Researcher: The target is a resolvase/invertase-type recombinase catalytic domain-containing protein: MVVAGRINKLAFYCRMNHRNRDYTQFIPEVSQTLDKRFGKGNWEMQMFYEIASGVDPARKEFNRLKMEMRAGKFDAVIIITA

The starting antibody Fv is: VH: QVQLVQSGAEVKKPGSSVKVSCKASGGSFEEHPASWVRQAPGQGLEWMGWISTFQGTTNYAQKFQGRVIITADESSNTAYMELNSLKSEDTAVYYCAKATKLVLFPPGGPYVTAFDIWGQGTMVTVSS VL: DIVLTQTPLSLPVSLGDQASISCRSSQSLVDSDGDTYLHWYLQKPGQSPKLLIYKVSNRASGVPDRFSGSGSGTDFTLKISRVEAEDLGVYFCSQNVNGPYYTFGAGTKLELK

The two are predicted to dock like this:
């Protein structure tokens, strides 16, 4: 059985600087990576997206991600910054 | 754009320790592991280890296990590499480096690919 | 440890020549995700290494298309279709298959005849 009896809970965090960029361009690559590592159908993903500086301490989505990780909500995290 | 700026050159005696710093700007070590790579004069590159502050994990190359300590200070966005019990063969340029944009933090540690951003290097000379 | 063997160690060329550099691995570099984790760097004198190619054939941002990478499993090649003066320096292959542990080839010096 490919599934191994569980669905992996994943977070995808994508941070862009103030430039005009679209995170959806990364979705095919992320999905392909997740399929290869966990198996197709064996994962679900929650999106965390923001436009902010990587050194900004008030990054709302990154701070929420850290809180949810500490609460044990995710099996793995993918981070893309651009 | 991410930039990595390292501390200045050091001259050390055998048996002592050195601690090299690497400050990131334009990006955060919380988002990407910090790696250390060295290069002896006229030689190739040698990976020493890395730290993920996001997961609180470190990994060291077997050669440096027990002699290297890699840490990071999130508040200053600075990574550090300390190498103990220095020998003359530790004379090298020490680089900090950051991996490419796709990083996976599974329970077994981060999966990264290649180093796309490098610090300027720190020369450490070990002589008696 | 995975050993990467580069050949040649020195490659004298004239500007405009095609150049080819080999990297052979002691073990397969195919990761559990099905991708191959073999990378190429260029280091010019007095500079930090710069990424050229990641995962066999993907050019890093700003790398000219005269650079191409190929190979599979244990045998890999970096090609430069027409060498320019800015391409001179030392080329390193590198791997990080199945985790965070990197190794590097000894380097190939691309230099003028």
């Amino acid at each position: 059985m490919v599934v191994a009896g569980r669905i992996n809970k994943l977070a995808f965090y994508c941070r862009m600087n103030h430039r005009n960029r679209d995170y959806t361009q990364f979705i095919p690559e992320v999905s392909q990576t997740l399929d290869k590592r966990f198996g197709k159908g064996n994962w679900e993903m929650q999106m965390f997206y923001e436009i902010a500086s990587g050194v900004d301490p008030a990054r709302k989505e990154f701070n929420r991600l850290k809180m949810e990780m500490r609460a044990g909500k995710f099996d793995a995290v993918i981070i893309i910054t651009a | 754009q991410v930039q990595l700026v390292q501390s200045g050159a050091e001259v050390k005696k055998p048996g002592s320790s050195v601690k090299v710093s690497c400050k990131a700007s334009g990006g955060s070590f919380e988002e990407h592991p910090a790696s250390w790579v060295r290069q002896a004069p006229g030689q190739g590159l040698e990976w020493m280890g890395w730290i993920s502050t996001f997961q609180g994990t470190t990994n060291y190359a077997q050669k440096f296990q027990g002699r290297v300590i890699i840490t990071a200070d999130e508040s200053s966005n600075t990574a550090y590499m300390e190498l103990n019990s220095l020998k003359s063969e530790d004379t090298a340029v020490y680089y900090c480096a950051k991996a490419t944009k796709l990083v996976l933090f599974p329970p077994g540690g981060p999966y990264v690919t290649a180093f796309d951003i490098w610090g300027q290097g720190t020369m450490v000379t070990v002589s008696s | 440890d995975i050993v990467l063997t580069q050949t040649p160690l020195s490659l004298p060329v004239s500007l405009g020549d095609q150049a080819s550099i080999s990297c052979r691995s002691s073990q397969s570099l195919v990761d559990s995700d099905g991708d191959t984790y073999l990378h190429w760097y260029l280091q010019k004198p007095g500079q930090s290494p710069k990424l050229l190619i990641y995962k066999v054939s993907n050019r890093a941002s700003g790398v000219p298309d005269r650079f191409s990478g190929s190979g599979s499993g244990t045998d890999f090649t970096l090609k430069i279709s027409r060498v320019e003066a800015e391409d001179l320096g030392v080329y390193f292959c590198s791997q990080n298959v199945n985790g965070p542990y990197y190794t590097f080839g000894a380097g190939t010096k691309l230099e003028l005849k």

Where do they meet?

Modeller: CDR-H3 pairs backbone to backbone with the target strand at Val77 and Ile79, while VH Phe54 sits against a hydrophobic patch around Phe62. Acidic residues in CDR-H1 face Arg15, Arg59 and Lys66, and those in CDR-L1 face Lys36 and Arg37. Antibody residues carry VH or VL and are numbered sequentially along each chain; unlabelled residues are the target's. All structures and effects on binding here are computed, not measured.

Researcher: What about VH Pro106 to Asp with VH Tyr111 to His?

Modeller: In CDR-H3, the proline grazes Asp75 and Ala76, and the tyrosine rests against Arg37. Predicted binding is improved, and this variant becomes the parent. Both replacements keep those contacts, while VH Phe54 gains Ile79 and VL Tyr37 loses its hydrogen bond to Arg37. Neither mutation can be credited alone.

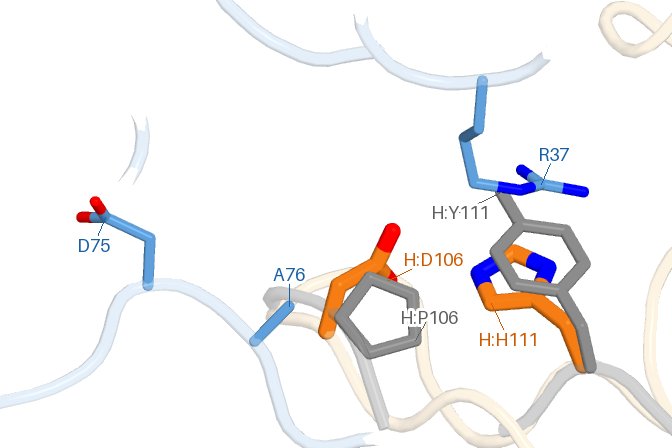
VH Pro106 to Asp and VH Tyr111 to His near Arg37, Asp75 and Ala76, with old side chains gray, new ones orange and target residues blue. These views use one predicted model apiece and draw its polar contacts as dashes; a bond that most other predictions lack is treated as absent in the text.

Researcher: And VL Asp31 to Thr with VL Tyr37 to Arg?

Modeller: In CDR-L1, the aspartate brushes Arg37 and the tyrosine has no stable contact. The pair is predicted to be deleterious. Neither replacement engages the target, and a more positive loop may suit this basic patch poorly.

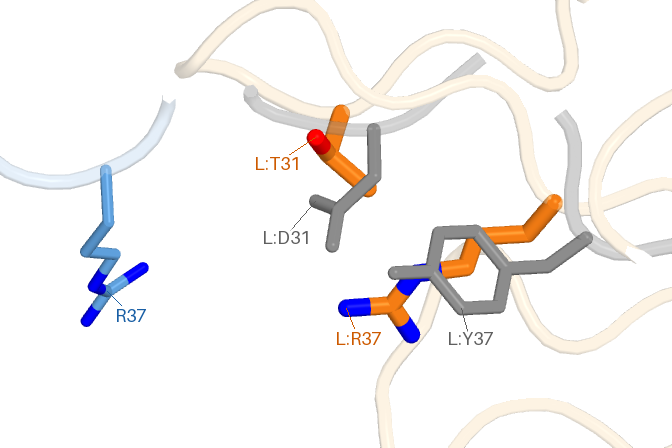
VL Asp31 to Thr and VL Tyr37 to Arg near target Arg37.

Researcher: VH Leu102 to Tyr with VH Phe105 to Leu?

Modeller: In CDR-H3, the leucine touches Glu29, Val30, Ile78 and Ile80; the phenylalanine touches Ile79 and bonds to Val77 through its backbone. Predicted binding is greatly reduced. The tyrosine contacts only Thr33 and Ile80, and the new leucine keeps the backbone bond but loses Ile79, suggesting a poorer hydrophobic fit.

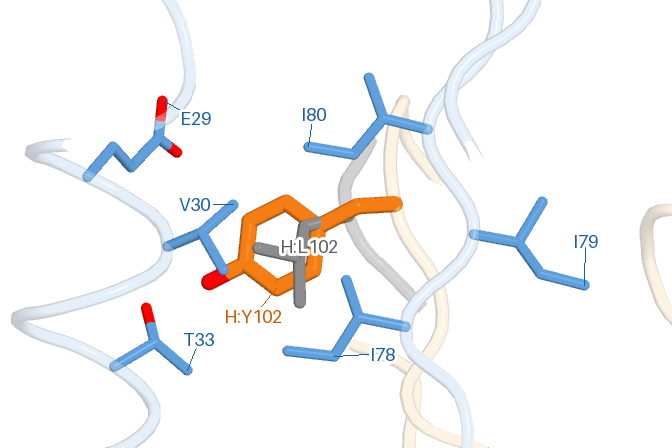
VH Leu102 to Tyr among Glu29, Val30, Thr33, Ile78 and Ile80.

Researcher: How about VH Gly26 to Ser with VH Val103 to Ile?

Modeller: The CDR-H1 glycine skims Asn17, and the CDR-H3 valine pairs with Ile79's backbone. This variant is less likely to bind, by the model. The pairing survives and the faint Asn17 contact goes, which hardly explains the result.

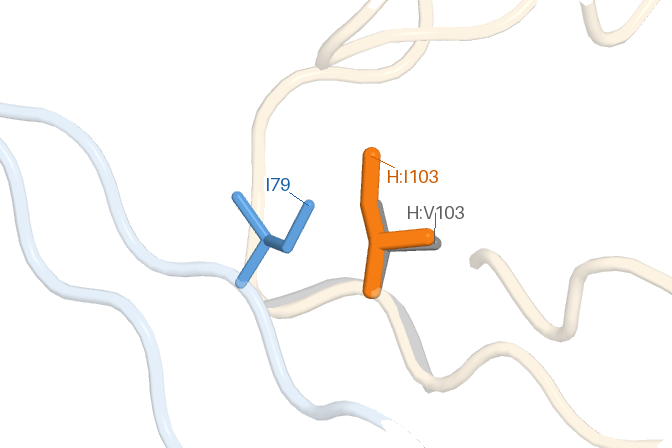
VH Val103 to Ile beside Ile79.

Researcher: What does VH Glu30 to Met do?

Modeller: This CDR-H1 glutamate forms salt bridges with Arg59 and Lys66 and touches Phe62. Predicted binding is essentially unchanged, so the parent stays. Methionine lies against Val55 and Phe62, perhaps offsetting the lost bridges with hydrophobic contact.

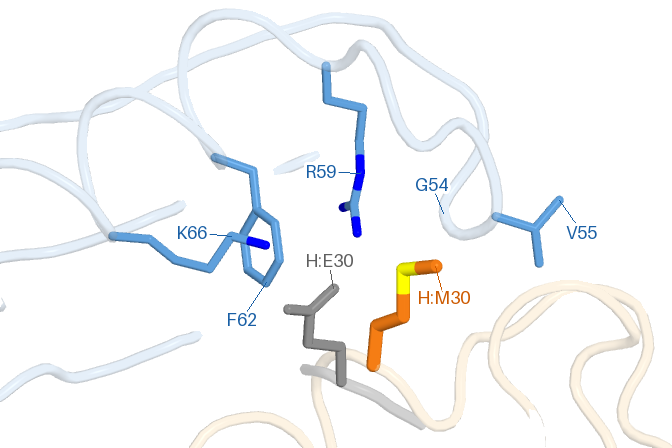
VH Glu30 to Met near Val55, Arg59, Phe62 and Lys66.

Researcher: And VH Glu30 to Gln?

Modeller: The same salt bridges and Phe62 contact are at stake. The mutation is predicted to boost binding and joins the parent. Glutamine hydrogen-bonds to Arg59 and keeps Phe62, while VH Glu31 gains Ile79. A neutral amide may be easier to bury than a charge while still offering Arg59 a partner.

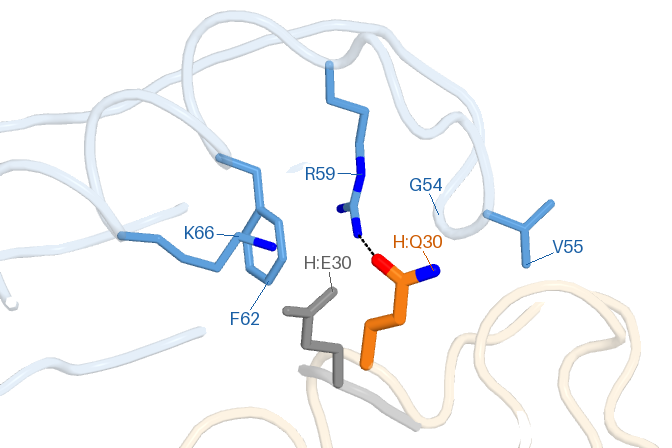
VH Glu30 to Gln near Arg59, Phe62 and Lys66.

Researcher: VH Gln30 to Glu with VH Lys101 to Tyr?

Modeller: The glutamine engages Arg59 and Phe62; the CDR-H3 lysine lightly touches Ile79, Ile80 and Thr81. Predicted binding is reduced. The salt bridges return, and tyrosine meets Phe26 and Ile80 and hydrogen-bonds to Glu29. Losing glutamine probably contributes, leaving the tyrosine's effect unclear.

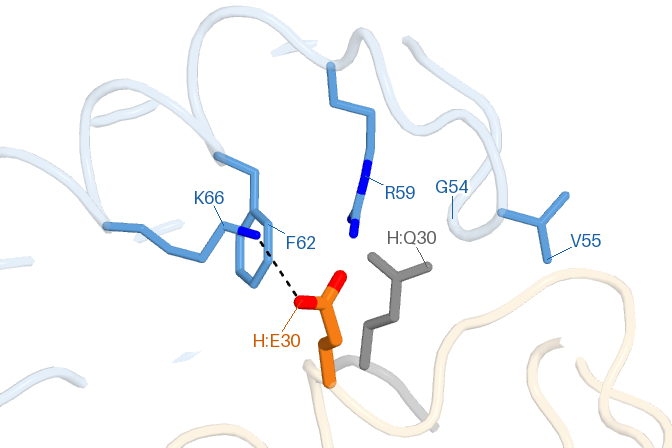
VH Gln30 to Glu near Arg59, Phe62 and Lys66.

Researcher: What about VH Phe105 to Leu with VL Ser32 to Tyr?

Modeller: The phenylalanine ring covers Ile79, and the serine grazes Arg37. Together they are predicted to be strongly deleterious mutations. Leucine keeps the backbone bond but leans on Val77 instead of Ile79, and tyrosine finds no lasting partner. Both variants with this leucine lose its Ile79 contact, suggesting the ring matters, though neither isolates it.

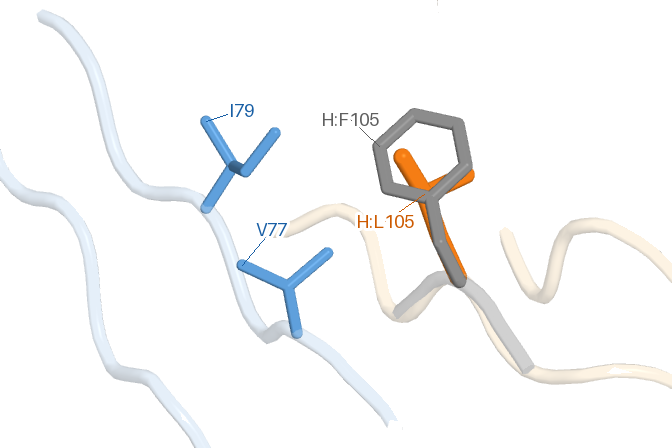
VH Phe105 to Leu beside Val77 and Ile79.

Researcher: VH Gly26 to Val?

Modeller: The glycine has only its glancing contact with Asn17. The mutation is predicted to be neutral and is not kept. Valine makes no stable contact, so this position seems peripheral.

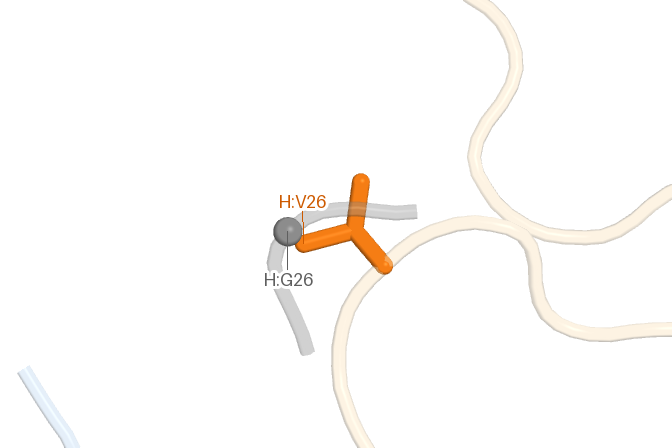
VH Gly26 to Val, with no target residue close enough to draw.

Researcher: And VH Leu102 to Phe with VH Pro107 to Tyr?

Modeller: The leucine sits against Glu29, Ile78 and Ile80, and the proline brushes Asp75. The pair is predicted to diminish binding. Those contacts persist and phenylalanine adds Thr33, so the contacts offer no clear cause.

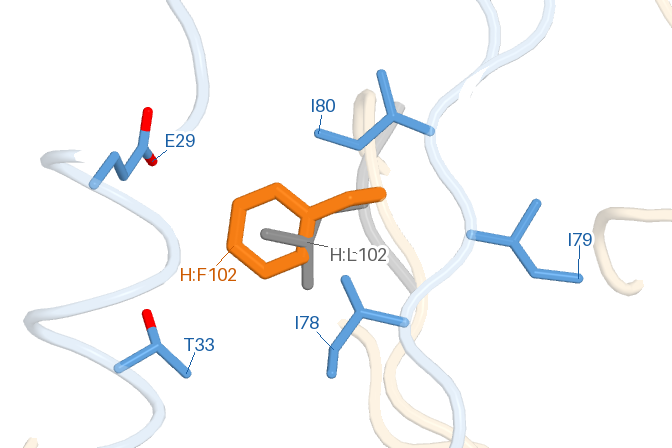
VH Leu102 to Phe among Glu29, Thr33, Ile78 and Ile80.

Researcher: What happens with VH Ser28 to Arg?

Modeller: This CDR-H1 serine nestles against Gly54 and hydrogen-bonds to its backbone. Predicted binding is sharply reduced. Arginine reaches Gly54, Val55 and Arg59 but loses that bond, and VH Gln30 loses its bond to Arg59. The missing bonds and repulsion from Arg59 are likely causes.

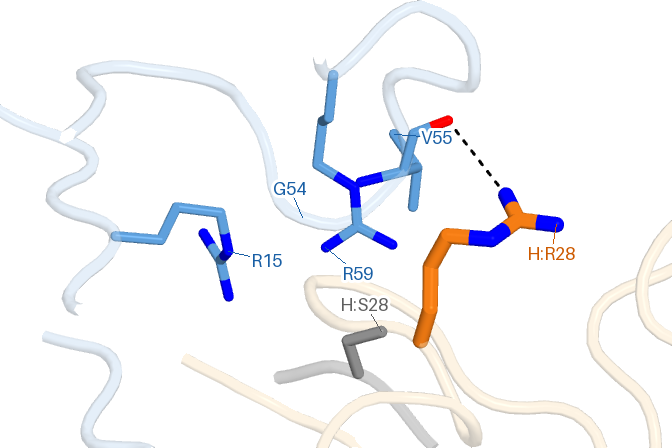
VH Ser28 to Arg near Arg15, Gly54, Val55 and Arg59.

Researcher: VH Gln30 to Leu with VH Phe54 to Met?

Modeller: The glutamine meets Arg59 and Phe62; the CDR-H2 phenylalanine contacts Phe62, Leu65, Met69, Val77 and Ile79. By the model, this variant is far less likely to bind. Leucine disengages, and methionine loses Leu65 and Val77, though it gains Lys66 and a backbone hydrogen bond to Arg70. Either mutation could be responsible.

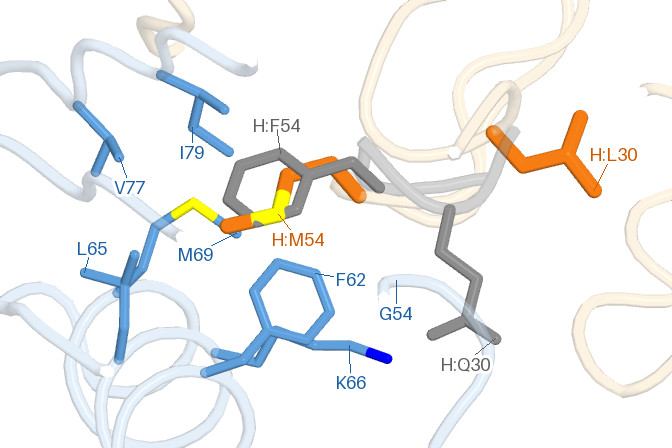
VH Phe54 to Met and VH Gln30 to Leu near Phe62, Leu65, Met69 and Val77.

Researcher: How about VH Val103 to Ile with VL Asp35 to Pro?

Modeller: The valine touches Ile79 and pairs with its backbone; the aspartate forms a salt bridge with Lys36. Predicted binding is greatly reduced. Isoleucine keeps only the pairing, and proline loses Lys36. The broken bridge plausibly adds to any cost of the bulkier isoleucine.

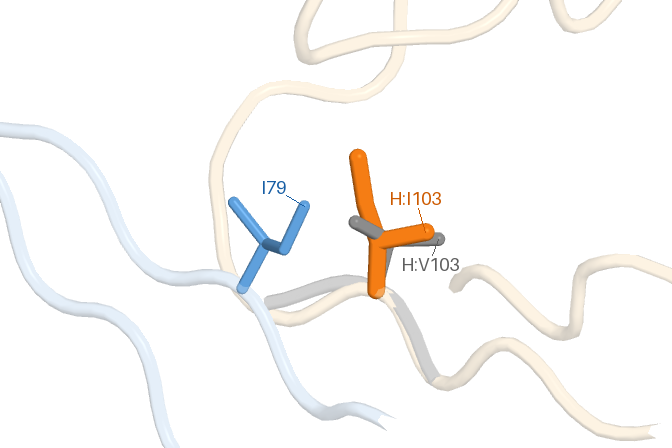
VH Val103 to Ile beside Ile79.

Researcher: VH His32 to Asn with VL Asp33 to Glu?

Modeller: The histidine skims Ile79 and Thr81, and the aspartate skims Lys36 and Arg37. The combination is predicted to be deleterious. Asparagine loses touch with the target, while glutamate forms a salt bridge with Arg37. These contacts leave the decline unexplained.

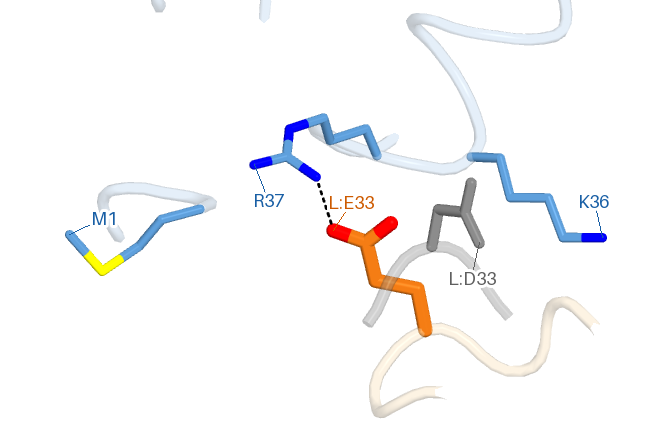
VL Asp33 to Glu near Lys36 and Arg37.

Researcher: What does VH Glu31 to Ser do?

Modeller: This CDR-H1 glutamate forms salt bridges with Arg15 and Arg59 and touches Phe62 and Ile79. The mutation is predicted to diminish binding. Serine keeps the hydrophobic neighbours but neither bridge, so the charge probably matters.

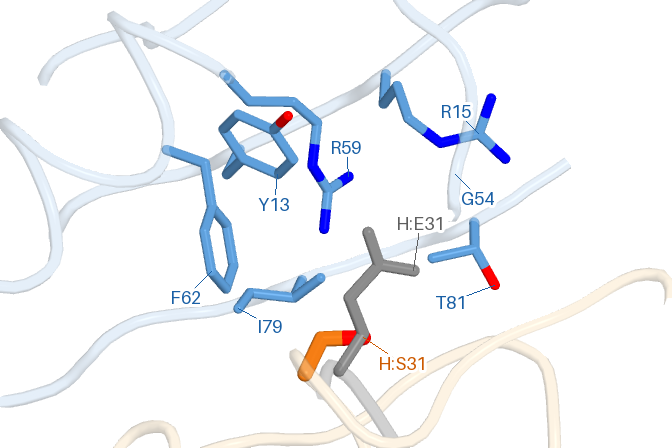
VH Glu31 to Ser among Arg15, Arg59, Phe62 and Ile79.

Researcher: And VH His32 to Tyr with VL Ser32 to Pro?

Modeller: The histidine just reaches Ile79 and Thr81, and the serine just reaches Arg37. Predicted binding is reduced. Tyrosine settles against Thr81, proline makes no stable contact, and salt bridges to Glu29 and Arg37 appear elsewhere. The contacts don't account for the outcome.

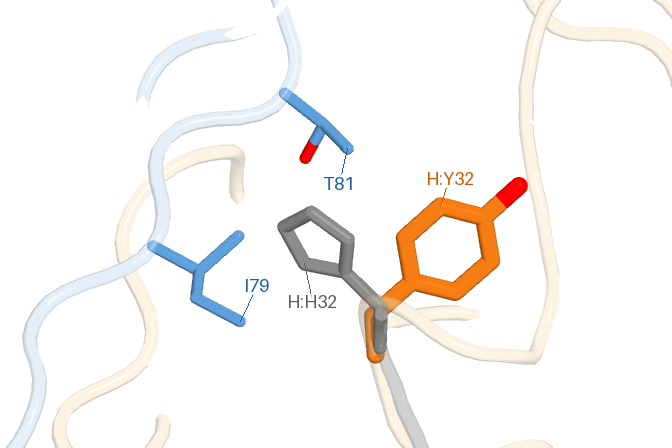
VH His32 to Tyr beside Ile79 and Thr81.

Researcher: What about VH Gly56 to Arg with VH Phe105 to Tyr?

Modeller: The CDR-H2 glycine has no stable contact; the phenylalanine covers Ile79 and pairs with Val77's backbone. The pair is predicted to be beneficial and is kept. Tyrosine preserves both interactions, and arginine lies against Arg70 despite their like charges. Arg37 trades a salt bridge with VH Asp106 for one with VL Asp33. Keeping a ring probably preserves the fit, but the source of the gain is unclear.

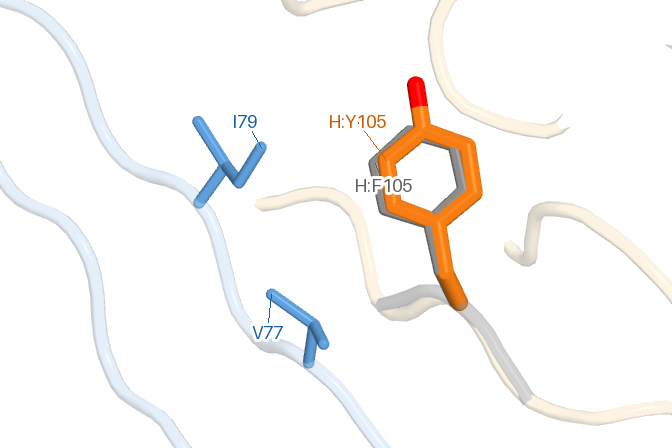
VH Phe105 to Tyr beside Val77 and Ile79.

Researcher: Which design comes out best overall?

Modeller: That variant, whose predicted binding is greatly improved over the start, with a confidently modelled interface. Its mutations are all in VH: Glu30 to Gln, Gly56 to Arg, Phe105 to Tyr, Pro106 to Asp and Tyr111 to His.

Its sequence is: VH: QVQLVQSGAEVKKPGSSVKVSCKASGGSFQEHPASWVRQAPGQGLEWMGWISTFQRTTNYAQKFQGRVIITADESSNTAYMELNSLKSEDTAVYYCAKATKLVLYDPGGPHVTAFDIWGQGTMVTVSS VL: DIVLTQTPLSLPVSLGDQASISCRSSQSLVDSDGDTYLHWYLQKPGQSPKLLIYKVSNRASGVPDRFSGSGSGTDFTLKISRVEAEDLGVYFCSQNVNGPYYTFGAGTKLELK

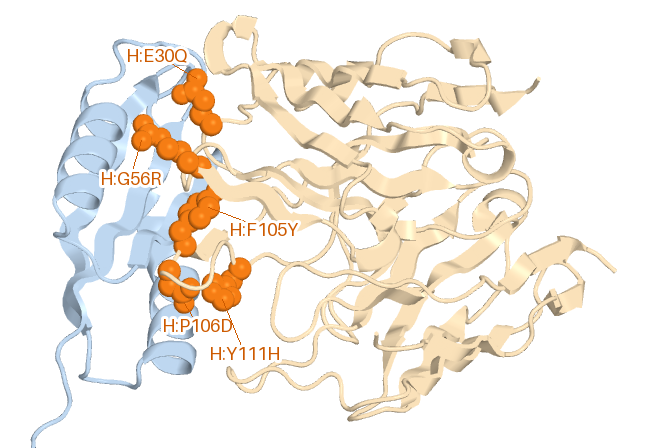
The final complex, with the target pale blue, the binder pale orange and side chains that differ from the start as orange spheres.

Researcher: What does this target want from a binder?

Modeller: The predictions favor backbone pairing from VH positions 103 and 105 to Ile79 and Val77, surrounded by hydrophobic contact: VH Leu102 and VH Leu104 on Ile78, an aromatic ring at VH 105 over Ile79, and VH Phe54 in the Phe62 patch. Around that core, they favor small, hydrogen-bonding VH Ser28, neutral polar VH Gln30 and acidic VH Glu31, with VL Asp33 and VL Asp35 facing Arg37 and Lys36.

They argue against arginine at VH 28 and against removing the charge at VH 31. Less certainly, because the mutations come in pairs, they disfavor rings at VH 102, isoleucine at VH 103, leucine at VH 105, replacing VH His32 or VH Phe54, and stripping acids from CDR-L1.